# Design review: a minibinder against a bacterial acyltransferase

Target acyltransferase: MERADRREGGGGRRARRQSGARGPGVERYTAAAYVDSGEGARLRRVLLRAVCKTFGNGVRIGLGVLVLHPHTFEIGDAVFIGAQTYLQGRHDGQCVIGPHTWIGPQSYFDCRSLTLEEYVGWGPGAKVLGSEHTGEPIDKPIIQTDLVIKPVRVKKWADIGVNAVLLPGVTVGEGAIVGAGAVVTKDVADWAIVAGVPAKRIKWRKEPAAKA

Starting 94-residue binder: SIDLENLTPEELEELKEEIREELEELFKDDPQAMELLEAMFDAFEKDPGGPQGRANTLMLIREAFLRMAKDPDHQREVKANYKKEKEKDEEEER

Structure prediction before any mutation:
Amino acid sequence: MERADRREGGGGRRARRQSGARGPGVERYTAAAYVDSGEGARLRRVLLRAVCKTFGNGVRIGLGVLVLHPHTFEIGDAVFIGAQTYLQGRHDGQCVIGPHTWIGPQSYFDCRSLTLEEYVGWGPGAKVLGSEHTGEPIDKPIIQTDLVIKPVRVKKWADIGVNAVLLPGVTVGEGAIVGAGAVVTKDVADWAIVAGVPAKRIKWRKEPAAKA
Amino acid sequence: SIDLENLTPEELEELKEEIREELEELFKDDPQAMELLEAMFDAFEKDPGGPQGRANTLMLIREAFLRMAKDPDHQREVKANYKKEKEKDEEEER
Repeated sequence: MERADRREGGGGRRARRQSGARGPGVERYTAAAYVDSGEGARLRRVLLRAVCKTFGNGVRIGLGVLVLHPHTFEIGDAVFIGAQTYLQGRHDGQCVIGPHTWIGPQSYFDCRSLTLEEYVGWGPGAKVLGSEHTGEPIDKPIIQTDLVIKPVRVKKWADIGVNAVLLPGVTVGEGAIVGAGAVVTKDVADWAIVAGVPAKRIKWRKEPAAKA
Repeated sequence: SIDLENLTPEELEELKEEIREELEELFKDDPQAMELLEAMFDAFEKDPGGPQGRANTLMLIREAFLRMAKDPDHQREVKANYKKEKEKDEEEER
């Protein structure tokens, strides 16, 4: 039932592995395709460290990542941000990406007030919105109505499925799993598995404690 | 105040050259900064992104270097980090 988009920090005990005569060796095609080395990758790290509010060690930034208002971003150690991810900050916002969080390619972040805690798995193409128009008064075009900032938080160890959408103001709980393509309109409890549009809890990874 | 969303390829090239000339003048007597500047523009030329993404990269380059010009401690940190990153890449390629 779960999406297998986890990442593992294998130990340094690794010689090159091989698993079969004809297939790719121990180095899987996906891992090789995402290894971004050379001058371009170096320069992306140098540039973003020079402009972000904080920028950890061991961060890897994919090709074509776009960052607006970089001074509002705090990026932790060992974060991966996949190619062509869009990080839209705002001059009056704050975006925190906790250490060891993995962000798949082609993601979209409207990061007015966003926190991804540590070890979050963020699926390719997943999107988050951090604000919405009030739609009031009813006799104005919606885009001319006021904008409300609604903070979004994804707690540690949560996994956001490929192409999922988080709406403004939601909190995704610790260790929760959001299914691929889900649209999260309300908070997701710790250790819940949710899916669908709108997302509904379909299972617990770990049952909540009984109420007193 | 620059509207980066509607740049033609020609306007993007003009923006690039204007920024490059501005930054080269600021750092013309600083070989380490000039080395980094050249590396950044070489990387920009190889960037496969669309016009908006490429314009964003130019503005980030400009922001970084203008901050270096105003803040000597920041300048030292950026230069040190670039040297460290360059040495790391060479080791990985061996």

The site centred on a target helix bearing hydrophobic Leu43, Val46, Leu47, Ala50 and Val51, bordered by Arg42, Arg45 and Arg49. Binder helices 2 and 3 covered much of the hydrophobic face, helix 3 reached the strand at target Leu66 and Val67, and helix 4 faced the arginines. All structures and binding outcomes here were computed, not measured.

## Leu60Phe and Lys86Gly

Carrying phenylalanine in place of Leu60 and glycine in place of Lys86, the binder was predicted to bind far worse than the starting design, the first incumbent. Leucine had rested against target Leu47 and Pro70, and lysine against target Arg42. No reliable pose emerged, and the mutations' effects could not be separated.

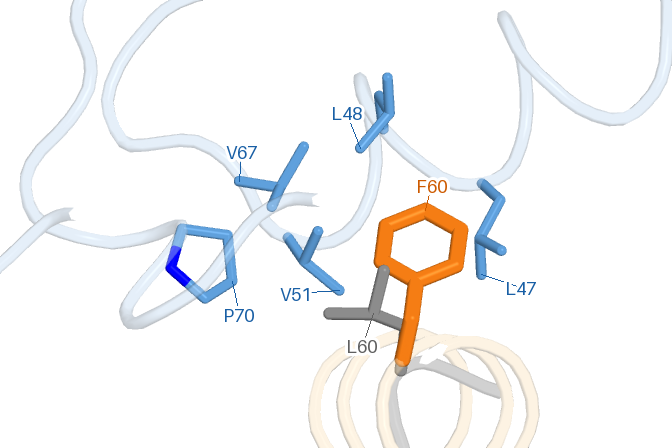
Leu60Phe on the earlier pose near target Leu47 and Pro70, with the old side chain gray, the new orange and target residues blue. Throughout, dashed lines are the polar contacts of just the one model drawn; the discussion ignores those that don't recur across predictions.

## Leu60Phe and Glu92Arg

For phenylalanine in place of Leu60 with arginine in place of Glu92, the computed verdict was strongly destabilizing for binding. Again the binder could not be placed reliably. Its Glu92 had made no steady contact, so the shared phenylalanine, perhaps too bulky, was the likelier cause, although it was never tested alone.

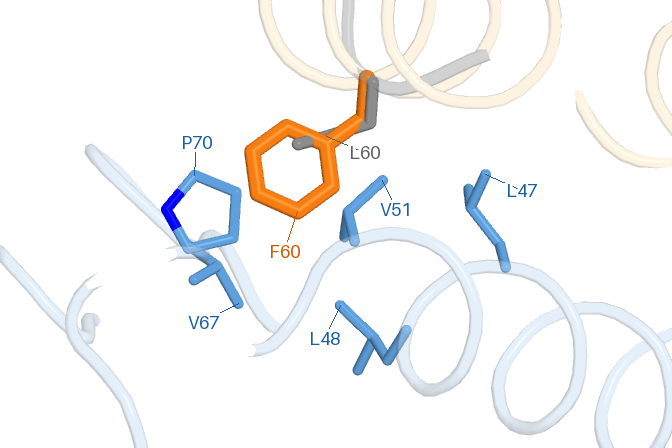
Leu60Phe overlaid on the earlier pose, beside target Leu47, Val51 and Pro70.

## Tyr82Glu and Lys86Asp

In this binder, glutamate in place of Tyr82 and aspartate in place of Lys86 sharply reduced predicted binding. Tyrosine had covered target Leu43 and Val46, and lysine had lain along target Arg42. The variant had no dependable pose. Putting a charge against hydrophobic residues may have been costly, but neither mutation was isolated.

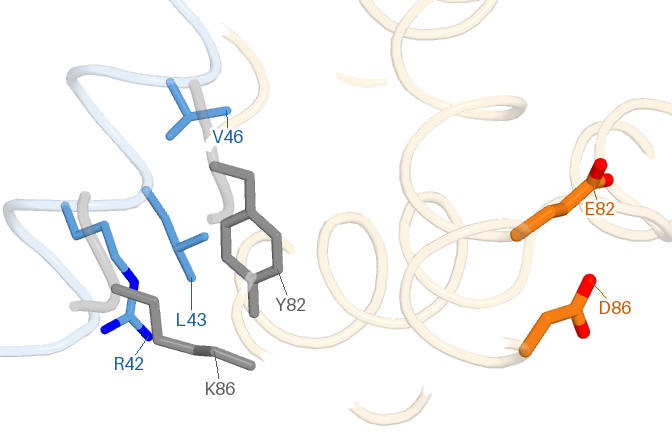
Tyr82Glu and Lys86Asp on the earlier pose, with target Arg42, Leu43 and Val46.

## Glu85Asp

With aspartate in place of Glu85, the binder was modelled as binding far worse than the incumbent. Aspartate kept the salt bridge to target Arg45 but lost target Val46. The pose shifted, and binder Asn56 left the target strand. Charge was conserved, so glutamate's extra methylene probably supplied necessary reach and packing.

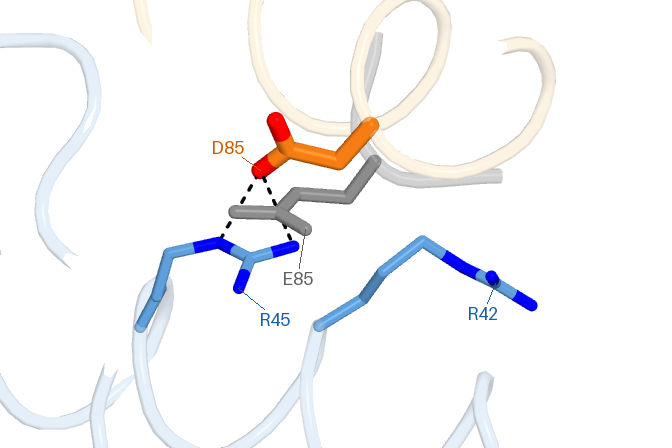
Glu85Asp with target Arg42 and Arg45, the old binder overlaid on the new pose.

## Ala64Val

Valine in place of Ala64 was computed to be strongly stabilizing for binding, and this variant became the incumbent. On helix 3, alanine had only grazed target Leu47, Ala50 and Val51. Valine packed against the first two, its added methyl groups presumably filling spare room. Binder Ala43 and Lys46 also engaged target Glu39, while a few hydrophobic contacts elsewhere lapsed.

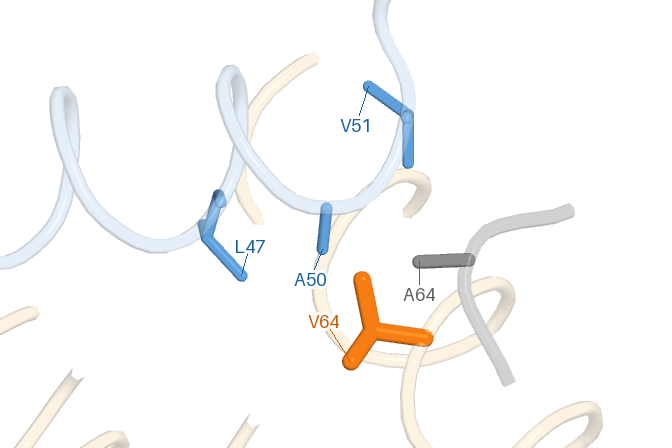
Ala64Val beside target Leu47, Ala50 and Val51.

## Asp47Pro

Proline in place of Asp47 greatly reduced predicted binding. From the loop between helices 2 and 3, aspartate had touched target Gly40 and formed a salt bridge with target Arg44. Proline did neither, and helix 2 lost its contacts with target Glu39.

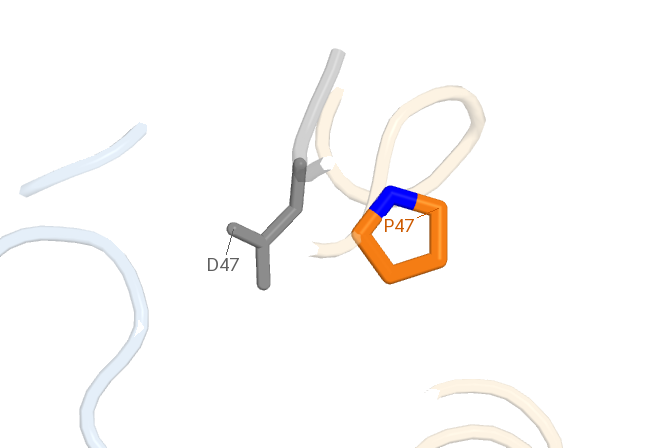
Asp47Pro, the old binder overlaid on the new pose, with no target residue close enough to draw.

## Asp47Ser

Carrying serine in place of Asp47, the binder was expected to bind far worse than the incumbent. Serine also made no lasting contact. Because it lacks proline's backbone constraint, the two results together suggested that the bridge to target Arg44 mattered, outweighing any repulsion from nearby target Asp36.

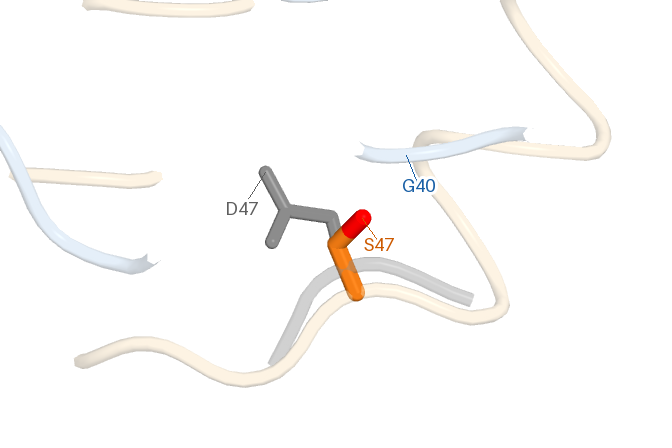
Asp47Ser near target Gly40, the old binder overlaid on the new pose.

## Asp89Glu

The prediction for glutamate in place of Asp89 was strongly destabilizing for binding. In the incumbent, this helix 4 aspartate had paired with both Arg42 and Arg45 of the target. Glutamate retained only Arg42, perhaps because its longer chain carried the charge beyond the point where both could share it.

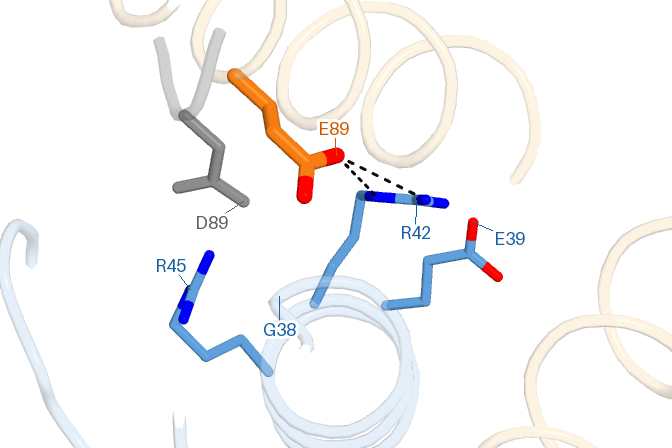
Asp89Glu with target Glu39, Arg42 and Arg45.

## Pro48Gly

In this binder, glycine in place of Pro48 boosted predicted binding and was carried forward. Proline had leaned on target Leu63, whereas glycine made a backbone-to-backbone hydrogen bond with target Val35. Binder Asp47 and Gly49 gained hydrogen bonds to the backbone of target Ser37 and Ala33, respectively. Glycine's flexibility and free amide NH plausibly let the two loops pair.

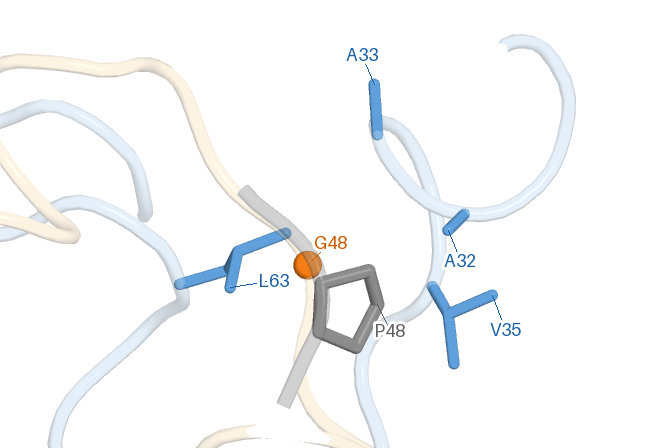
Pro48Gly near target Ala33, Val35 and Leu63, the old binder overlaid on the new pose.

## Gly48Phe

With phenylalanine in place of Gly48, the binder was predicted to bind worse than the incumbent. The ring only brushed target Leu63, the pose moved, and the hydrogen bonds to target Ala33, Val35 and Ser37 disappeared. Backbone fit apparently mattered more here than hydrophobic surface.

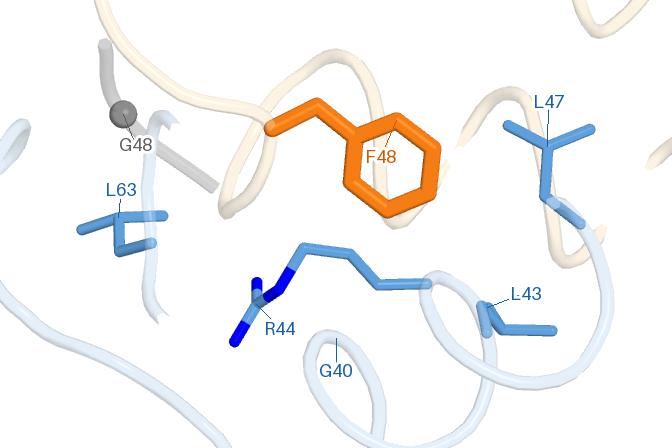
Gly48Phe near target Leu43, Arg44 and Leu63, the old binder overlaid on the new pose.

## Glu21Trp

Tryptophan in place of Glu21 was computed to be about neutral for binding and was not kept. Neither residue at this helix 1 position contacted the target steadily, which probably explained why such different chemistry had so little effect.

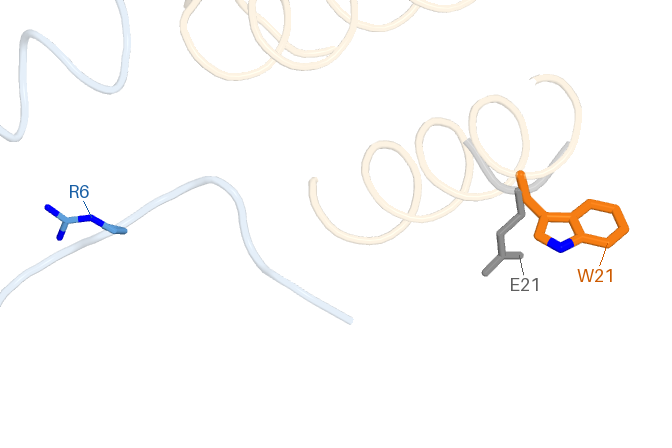
Glu21Trp with target Arg6.

## Phe44Tyr

Tyrosine in place of Phe44 did not appreciably alter predicted binding, and the incumbent stood. From helix 2, either ring merely skimmed target Leu43. A hydrogen bond from the backbone of binder Lys46 to target Ser37 was lost without evident cost.

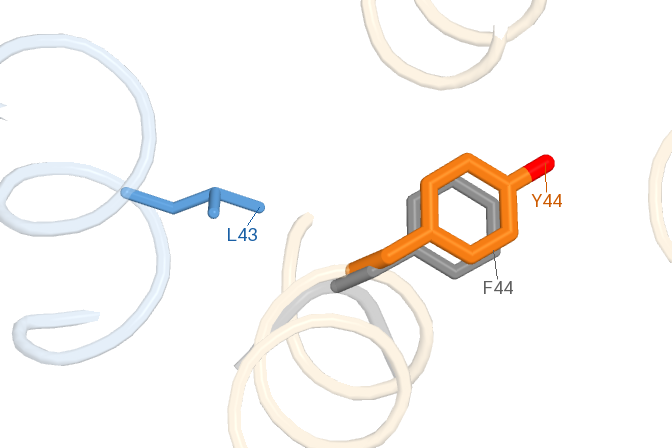
Phe44Tyr beside target Leu43.

## Gly53Ala and Asn56Gln

Carrying alanine in place of Gly53 and glutamine in place of Asn56, the binder was predicted to bind better than the incumbent and replaced it. Glycine had scarcely reached target Leu66, while alanine settled against target Gly64. Glutamine kept asparagine's packing on target Leu66 and restored a hydrogen bond to the backbone of target Val67, present at the start but since lost. Binder His74 lost its packing on target Ala50. Glutamine's reach and alanine's helix preference could each have helped, but neither was tested alone.

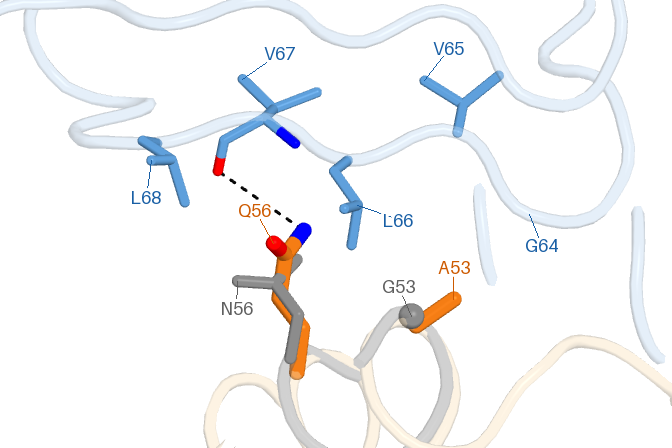
Gly53Ala and Asn56Gln with target Gly64, Leu66 and Val67.

## Leu60Met

For methionine in place of Leu60, the computed verdict was roughly neutral for binding, so leucine stayed. Methionine preserved the contacts with target Leu47 and Val51 and added target Leu48 without clear benefit. A flexible chain seemed to fit where a rigid ring may not have, though phenylalanine had been tried in an earlier background.

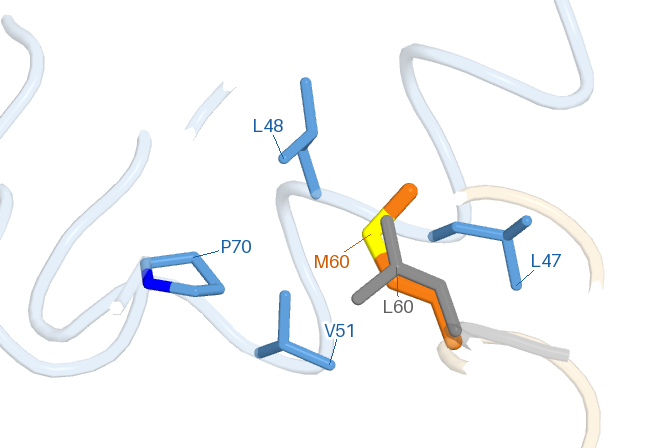
Leu60Met among target Leu47, Leu48, Val51 and Pro70.

## Pro9Asp and Glu85Trp

Aspartate in place of Pro9 and tryptophan in place of Glu85 greatly reduced predicted binding. On helix 1, aspartate met target Tyr29, where proline had made no steady contact. Tryptophan lay against target Arg45, Val46 and Arg49 but gave up the Arg45 salt bridge. That loss was a plausible cause, although the pairing left it unproven.

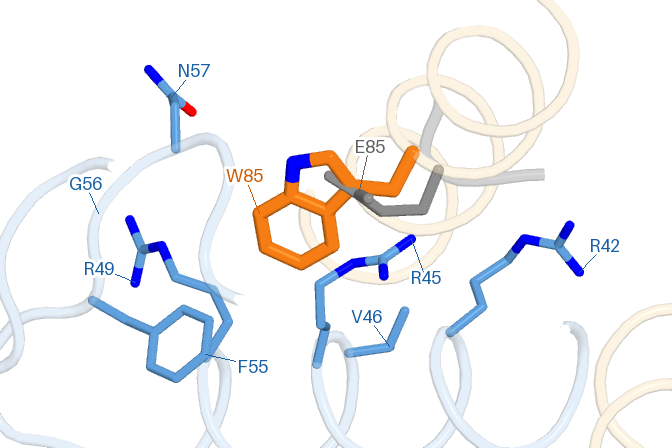
Glu85Trp with target Arg42, Arg45, Val46 and Arg49.

## Final design: Pro48Gly, Gly53Ala, Asn56Gln and Ala64Val

The best design overall: SIDLENLTPEELEELKEEIREELEELFKDDPQAMELLEAMFDAFEKDGGGPQARAQTLMLIREVFLRMAKDPDHQREVKANYKKEKEKDEEEER

It had a confidently modelled interface and was predicted to bind far better than the starting design.

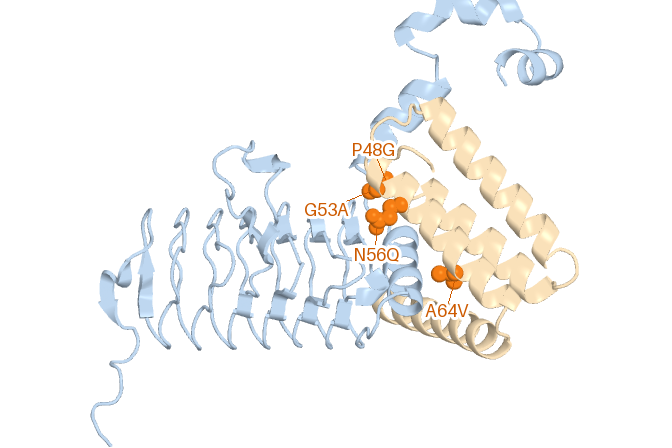
The final complex, with the target pale blue, the binder pale orange and side chains that differ from the start as orange spheres.

## What the predictions favored

Over the target's Leu47, Ala50 and Val51, the predictions favored medium-sized aliphatic side chains: valine at binder position 64 and leucine or methionine at 60. Binder Met40, Ile61 and Tyr82 extended the cover of that target helix.

At the target's arginines, they favored acids of particular lengths: binder Asp47 for Arg44, binder Glu85 for Arg45, and binder Asp89 for both Arg42 and Arg45. Along the target's exposed backbone, they favored binder Gly48 against the Val35 loop, and binder Ala53 and Gln56 together against the stretch from Gly64 to Val67.

The changes to avoid were removing the acid at binder position 47, swapping aspartate and glutamate at 85 or 89, and placing proline or phenylalanine at 48. Phenylalanine at 60, tryptophan at 85 and replacements of binder Tyr82 or Lys86 were also suspect, though seen only in paired mutations. Aromatic substitutions at the peripheral binder positions 21 and 44 brought no predicted gain.